Nanobody substitutions at the surface of glutaredoxin-1

Glutaredoxin-1 from Enterobacteriaceae is a small protein that uses glutathione to reduce disulfide bonds. The site considered here spanned part of its beta sheet, a neighboring helix and the loop leading into that helix. The binder was a nanobody, a single antibody domain with three binding loops, CDR1 to CDR3. Every structure and binding outcome below was computed, and none was measured.

The target sequence: MYTVIFGRAGCPQCARVKELAEKVSKTQDNFEWRYVDIHADGVTRAALEQAAGKPIETVPQIFVDQKHIGSFTEFDKFVRKQFGRIK

The starting nanobody: DVQLVESGGGLVQAGGSLRLSCAASGFTFSDYTMYWGRQAPGKGREWVSFILYGRDFTAYASSVKGRFTISRDNAKNTLYLQMNNLKPEDTALYYCAKAAKGGDDDDIDSWGQGTQVTVSS

Predicted starting complex, target first:
């Protein structure tokens, strides 16, 4: 399972997603993840919208095994469903 | 000097396949996210696919998902687009691109000149 998180600097919700991913990775061996800063790594908004199949107004945007999950709320729900409660 | 040179375009019948190549030079290819885009006559530019640097994450426009496959060979500094089950609406000038690093700008840093793909019915 490979998770890609698209975000930017100065984004509180991006920080929340990163913290959650960090916690999951410490307890789940099958959870690999990568954070992509869209500006530093050269990912355009247009490309991100094409990947998601819908307009993207905000970051973070999370993909699991290349499937668009959404932002923090959707990722938190995904993690709970996949791995149960993470402390 | 950054150079992006596309090749592999041509005339093909609907249902056919083509493989495009983009030879890159003048920058550290393996450090950059790379893009394929296209422009049909009378239309704006459309993003087709991208592939992240350092790790294979690929994404596709909905109109080509399942038919096109982006790949890269970092040892050869080459980006590829495998196009299968081509349709007349895929007719366009196809170009590769790299974005600038370290800015807040969504603009593409460099574009290739493009290779023409024409799909006849």
């Amino acid at each position: 399972m490979y998770t890609v998180i698209f975000g930017r600097a100065g984004c509180p919700q991006c920080a929340r997603v990163k913290e959650l991913a960090e916690k999951v990775s410490k307890t789940q061996d099958n959870f690999e993840w990568r954070y992509v800063d869209i500006h530093a790594d050269g990912v355009t908004r247009a490309a991100l919208e094409q990947a998601a199949g819908k307009p993207i107004e905000t970051v973070p945007q999370i993909f699991v095994d290349q499937k668009h999950i959404g932002s923090f709320t959707e990722f938190d729900k995904f993690v709970r469903k996949q791995f149960g409660r993470i402390k | 000097d950054v150079q992006l040179v596309e090749s592999g375009g041509g005339l093909v019948q609907a249902g056919g396949s083509l493989r495009l190549s983009c030879a890159a030079s003048g920058f550290t290819f393996s450090d950059y996210t790379m893009y394929w885009g296209r422009q049909a006559p009378g239309k704006g530019r459309e993003w087709v696919s991208f592939i992240l640097y350092g790790r294979d994450f690929t994404a596709y426009a909905s109109s080509v998902k399942g038919r096109f496959t982006i790949s890269r060979d970092n040892a050869k500094n080459t980006l590829y687009l495998q196009m299968n089950n081509l349709k007349p609406e895929d007719t366009a000038l196809y170009y590769c691109a790299k974005a600038a690093k370290g800015g807040d700008d969504d603009d593409i840093d460099s574009w290739g000149q493009g290779t023409q793909v024409t799909v006849s019915s």

Residues are numbered sequentially along each chain, without an antibody numbering scheme. In the starting model, the binder's Thr33 and Tyr35 in CDR1 hydrogen-bonded to the backbone of the target loop, while Ala99 and Asp104 in CDR3 met the same loop. In CDR2, Phe50 and Ala59 lay against the target helix, Leu52 and Phe57 covered the sheet, and Arg55 formed a salt bridge with target Glu32. Each trial was built on the best design so far and compared with it, and only predicted improvements were carried forward.

The first trial was p.Lys101Val in CDR3, and the predicted outcome was a loss of affinity. The lysine had only grazed target His39 and Ala40, and the variant could not be placed on the target with confidence. Such light contacts did not explain the loss, though a branched valine may have altered the shape of the binder's loop.

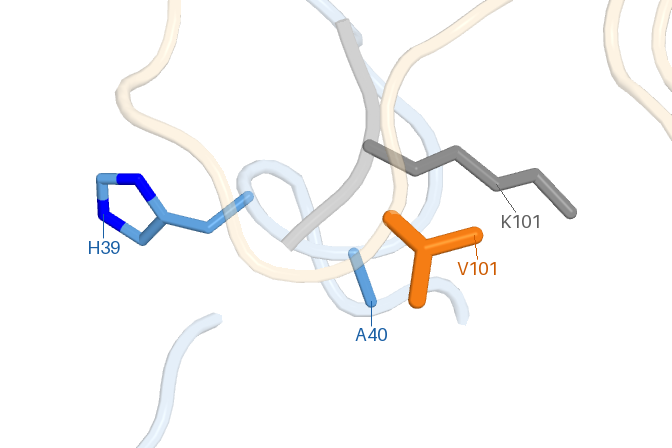
The binder's p.Lys101Val near target His39 and Ala40, with the old side chain in gray, the new one in orange and target residues in blue. The close-ups each come from a single predicted structure, whose polar contacts are dashed; the text goes by what most predictions agree on, which may be fewer bonds.

The p.Phe50Val variant was predicted to lose a great deal of affinity. The phenylalanine ring had rested on Ala47 and Ala51 of the target helix, and with valine no reliable binding pose emerged. Alanines project very little from a helix, so a short valine probably could not reach the surface that the ring had covered.

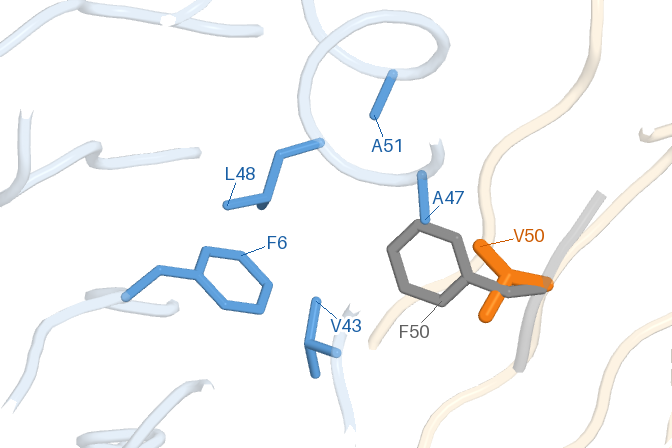
The binder's p.Phe50Val with target Phe6, Val43, Ala47, Leu48 and Ala51.

Against the best design so far, p.Leu52Glu was modelled as far weaker. This CDR2 leucine had packed against target Phe6, and the glutamate variant had no dependable placement. Burying a carboxylate beside an aromatic ring means stripping away its water for little return, a likely source of the penalty.

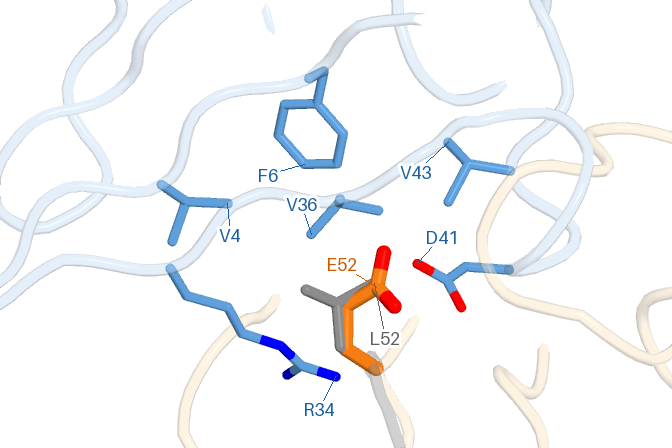
The p.Leu52Glu variant laid onto the earlier pose, near target Val4, Phe6, Arg34 and Val36.

Next came p.Tyr35Ile, which was expected to worsen binding. The tyrosine had hydrogen-bonded to the backbone of target Gly42 and Thr44 while leaning on Ala47. The variant's pose was uncertain, but isoleucine has neither the hydroxyl nor the reach of tyrosine, so it presumably could not hold the target loop in the same way.

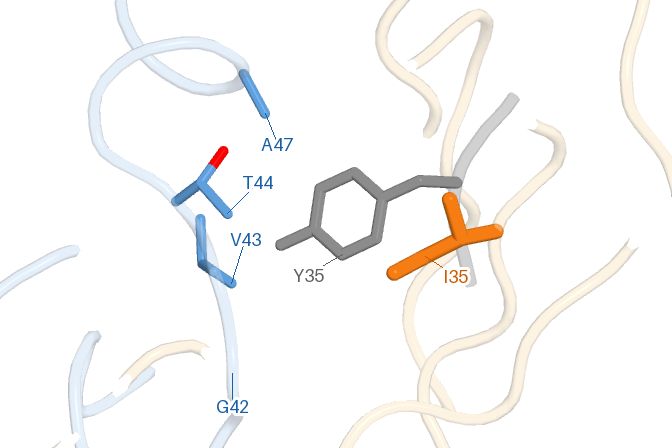
The binder's p.Tyr35Ile with target Gly42, Val43, Thr44 and Ala47.

For p.Tyr53His in CDR2, the prediction was essentially no change in affinity. The tyrosine had packed against and hydrogen-bonded to target Asp41, while its backbone bonded to target Arg34. Histidine kept only a hydrogen bond to Asp41, and binder Leu52 lost its packing on target Phe6. The even result suggested that the large ring was dispensable, although the starting design stayed in place.

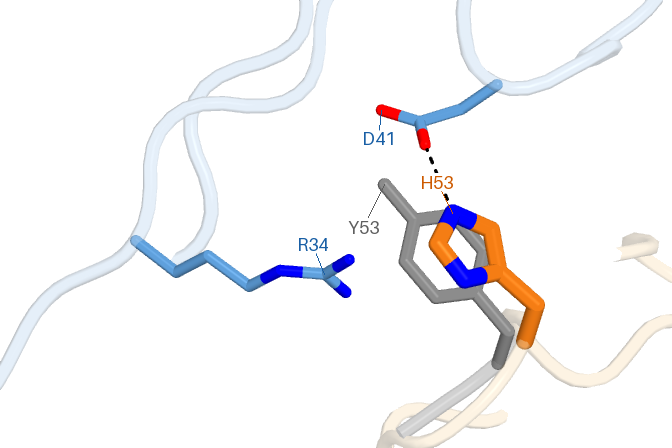
The binder's p.Tyr53His with target Arg34 and Asp41.

The p.Gly103Lys variant kept about the same computed affinity. Glycine and lysine alike only brushed target His39, and the binder's framework residue Trp47 lost its contact with target Ala46. This CDR3 position seemed to lie at the rim of the interface, where a long charged side chain could stay in water.

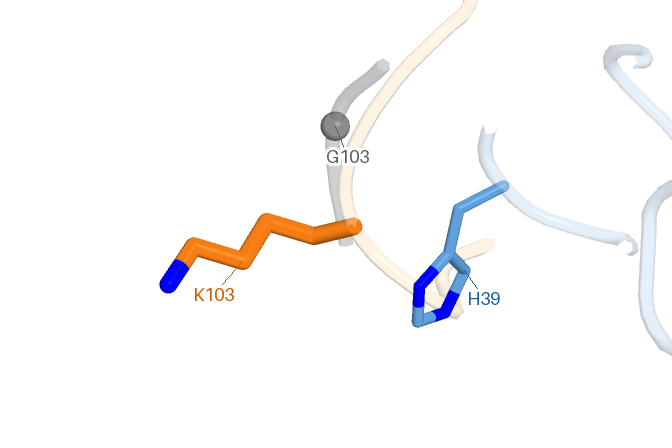
The binder's p.Gly103Lys near target His39, with the old binder laid onto the new pose.

Compared with the best design so far, p.Phe50Tyr was predicted to be far weaker. It added just a hydroxyl to the ring that had covered target Ala47 and Ala51, yet no trustworthy complex resulted. A snug, nonpolar space may have offered that hydroxyl neither room nor a hydrogen-bonding partner.

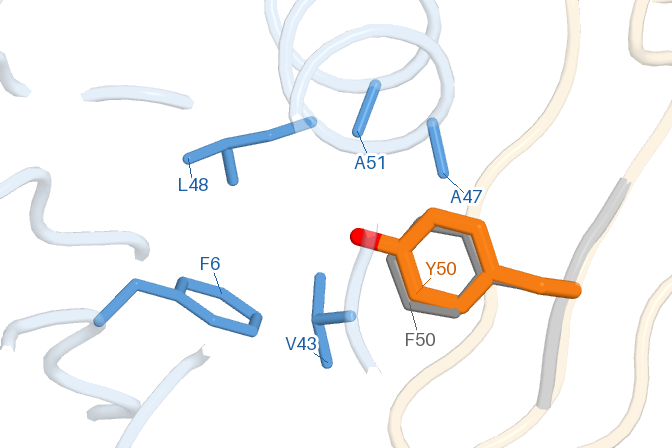
The p.Phe50Tyr variant laid onto the earlier pose, near target Phe6, Val43, Ala47 and Ala51.

Then came p.Tyr35Leu, which worsened predicted binding. As with isoleucine, the variant's position on the target was unresolved. Leucine could offer a greasy surface to target Ala47, but its side chain could not bond to the backbone of Gly42 and Thr44. Together, the two substitutions suggested that hydrophobicity alone was not enough here.

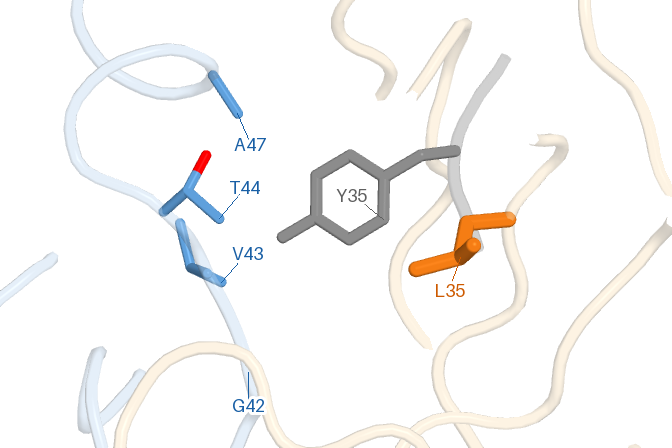
The binder's p.Tyr35Leu with target Gly42, Val43, Thr44 and Ala47.

The next trial was p.Leu52Val/p.Ala99Leu, and the predicted outcome was a large loss of affinity. Binder Leu52 had lain against target Phe6 and binder Ala99 against target Gly42, and the variant gave no reliable pose. Valine may have fallen short of the sheet, or leucine may have crowded the target loop, but the trial could not separate the two.

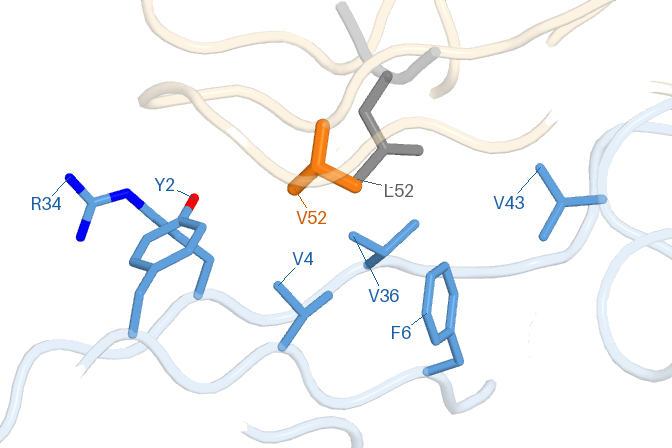
The binder's p.Leu52Val with target Val4, Phe6, Arg34 and Val36.

The p.Tyr53Ser variant gained predicted affinity and became the best design so far. Serine gave up the tyrosine's bonds to target Arg34 and Asp41, and only skimmed the latter. Elsewhere, binder Thr33 gained a backbone-to-backbone hydrogen bond with target Asp41, and binder Asp106 bonded to the backbone of target Ala46. Removing the bulky ring may have let the neighboring loops settle more closely, outweighing the local losses.

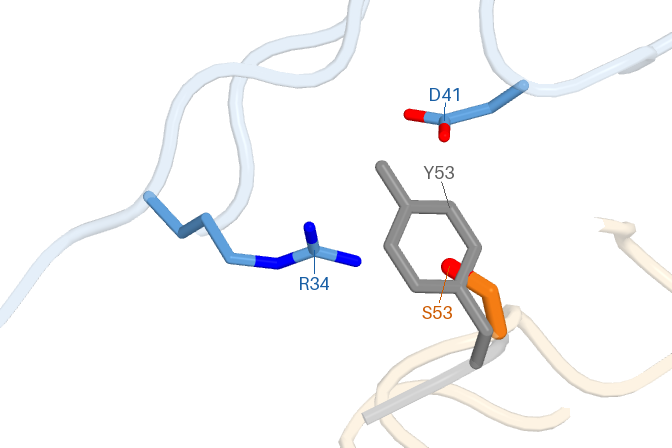
The binder's p.Tyr53Ser with target Arg34 and Asp41.

Against this serine-bearing design, p.Thr33Leu was modelled as roughly equivalent and was not kept. Threonine had bonded to the backbone of target Asp41 and packed against Val43, whereas leucine hardly met either. Binder Leu52, Asp56 and Phe57 also lost their packing on target Phe6, Arg34 and Ala51, respectively. A new hydrogen bond from binder Ser53 to target Arg34 may have offset some of this.

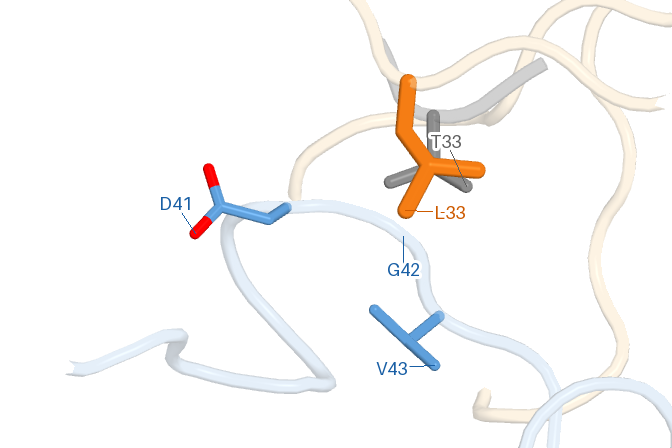
The binder's p.Thr33Leu with target Asp41, Gly42 and Val43.

Next was p.Phe50Ile, which was expected to worsen binding. In place of the ring's packing on target Ala47 and Ala51, isoleucine made only glancing contact with Val43 and Ala47. The hydrogen bonds that binder Thr33 and Asp106 had gained alongside Ser53 also disappeared. Since isoleucine is hydrophobic too, the size and flat shape of phenylalanine appeared to matter.

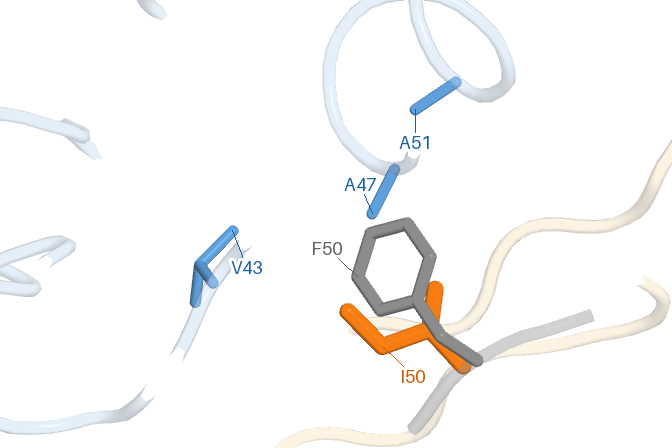
The binder's p.Phe50Ile with target Val43, Ala47 and Ala51.

For p.Ala99Asp, the computed outcome was a loss of affinity. Aspartate sat against target Gly42 just as alanine had, but binder Thr33 lost its backbone-to-backbone bond with target Asp41, and binder Asp106 lost its bond to target Ala46. A larger, negative side chain near an already acidic loop may have disturbed the surrounding fit.

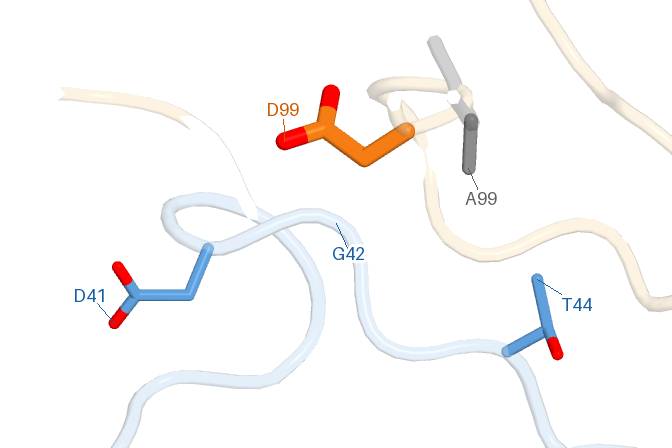
The binder's p.Ala99Asp with target Asp41, Gly42 and Thr44.

The p.Leu52Gln/p.Asp105Ser variant lost affinity in the prediction. Glutamine traded the leucine's contact with target Phe6 for packing on Val36 and hydrogen bonds to Arg34 and Asp41. In CDR3, the aspartate had bonded to target His39 and the Arg45 backbone, while serine only grazed Thr44 and Arg45. Binder Asp56 also came away from target Arg34. The new polar contacts apparently did not repay the losses, though neither substitution could be blamed alone.

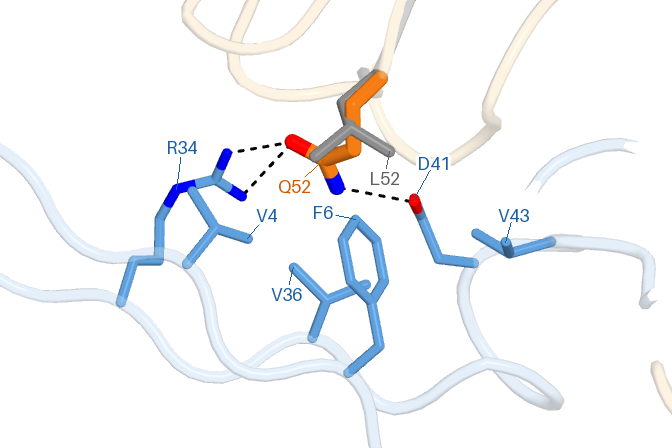
The binder's p.Leu52Gln with target Phe6, Arg34, Val36 and Asp41.

Relative to the best design so far, p.Thr33Asn was predicted to be stronger, and it was carried forward. Asparagine kept a hydrogen bond to the backbone of target Asp41, without the threonine's backbone-to-backbone bond or its packing on target Val43. The pose shifted: binder Tyr35 now packed against target Thr44, binder Leu52 reached target Val4, and binder Ser53 bonded to target Arg34. In exchange, binder Phe50 and Leu52 lost their packing on target Ala51 and Phe6, and binder Asp56 lost a hydrogen bond to target Tyr2. The benefit probably came from this overall reseating.

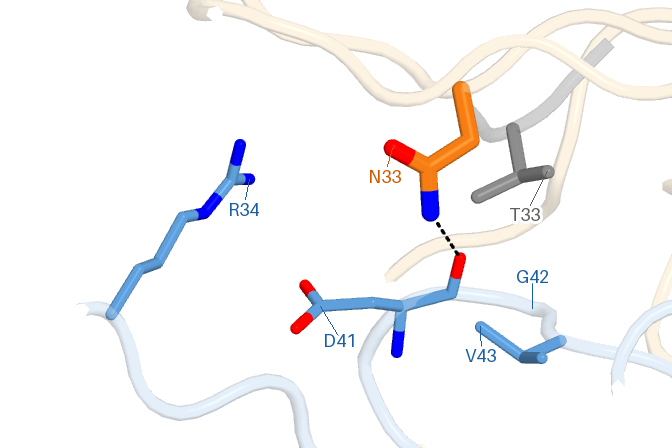
The binder's p.Thr33Asn with target Arg34, Asp41, Gly42 and Val43.

Then came p.Phe50Pro/p.Gly103Arg, which greatly worsened modelled binding. The phenylalanine had rested on target Ala47 and the glycine had lightly touched target His39 and Ala40, but the variant could not be confidently positioned. Proline was the likelier cause, since it removes the aromatic ring and can distort a strand, and position 103 had tolerated lysine. Neither substitution was tried alone, however.

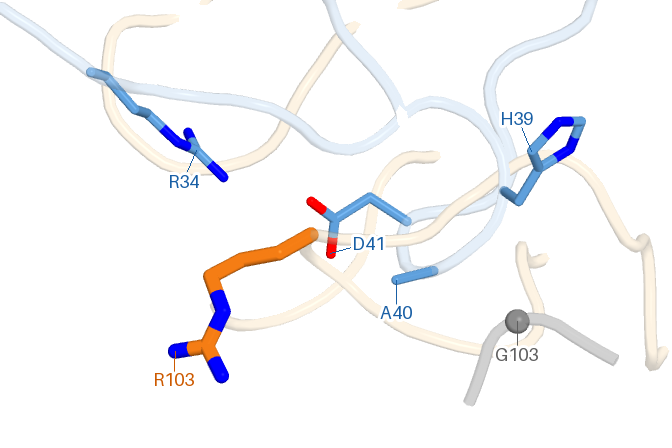
The binder's p.Gly103Arg, with the variant laid onto the earlier pose, near target Arg34, His39, Ala40 and Asp41.

For p.Asp56Pro/p.Asp107Glu, the predicted outcome was a gain of affinity, and both substitutions were kept. In CDR2, the aspartate had brushed target Gln66, and proline brushed both Gln66 and Tyr2. In CDR3, glutamate packed against target Gly42 and Thr44 as its predecessor had. The clearest change was that binder Leu52 regained target Phe6. Proline may have stiffened CDR2 in a useful shape, or the longer glutamate may have fitted better, but the contacts did not settle which.

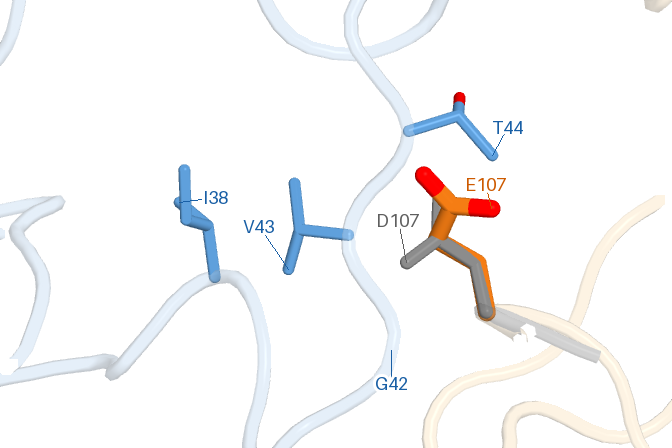
The binder's p.Asp107Glu with target Ile38, Gly42, Val43 and Thr44.

The p.Arg55Tyr/p.Ala100Tyr variant was predicted to lose affinity sharply. Tyrosine at binder position 55 still lay against target Tyr2 and also met Arg34, but the arginine's salt bridge to target Glu32 was gone. At position 100, a backbone-to-backbone bond with target Gly42 dwindled to a faint touch. Binder Tyr35, Trp47 and Leu52 also lost contacts with target Thr44, Gln50 and Arg34, respectively. The missing charge pair and the added bulk beside the target loop could both have contributed.

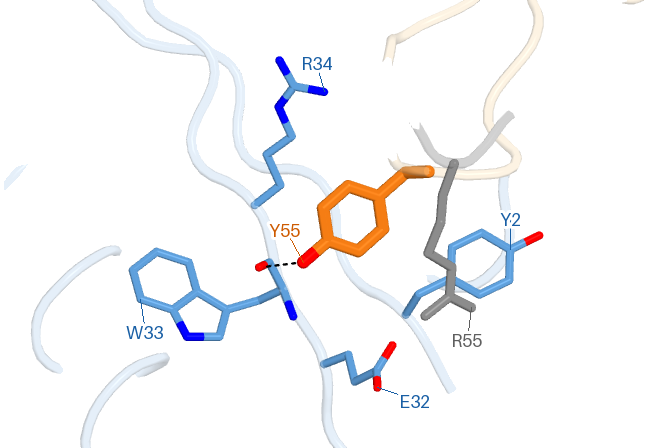
The binder's p.Arg55Tyr with target Tyr2, Glu32, Trp33 and Arg34.

The best design overall carried p.Thr33Asn/p.Tyr53Ser/p.Asp56Pro/p.Asp107Glu. It was predicted to bind far better than the starting nanobody, and its interface was modelled with confidence.

Its sequence: DVQLVESGGGLVQAGGSLRLSCAASGFTFSDYNMYWGRQAPGKGREWVSFILSGRPFTAYASSVKGRFTISRDNAKNTLYLQMNNLKPEDTALYYCAKAAKGGDDDEIDSWGQGTQVTVSS

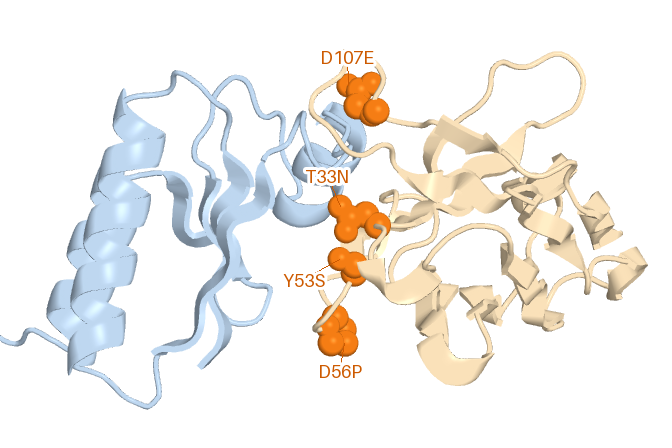
The whole final complex, with the target in pale blue, the binder in pale orange and the side chains that differ from the start as orange spheres.

Against this target, the predictions favored a hydrophobic center in CDR2. In the final model, binder Phe50 lay on target Val43 and Ala47, and binder Leu52 on target Phe6, Arg34 and Val36. Every variant that replaced either fared worse, including those with the closely related tyrosine at 50 or a charge at 52. Binder Phe57, which was never varied, extended this patch over target Val4, Phe6 and Phe63. At its edge, binder Arg55 supplied a positive charge opposite target Glu32, though its value was tested only in a pair.

Along the target loop from Ala40 to Thr44, the predictions favored hydrogen bonds to the backbone and a close fit. On the binder, that meant tyrosine at 35, asparagine at 33, a small serine at 53, and probably small residues at 99 and 100. Pro56 and Glu107 were favored as a pair, and lysine was preferred to valine at 101 for unclear reasons. The changes to avoid, by these models, were reshaping the ring at 50, putting an acid at 52 or 99, trading Tyr35 for an aliphatic side chain and, more tentatively, adding bulk opposite target Gly42.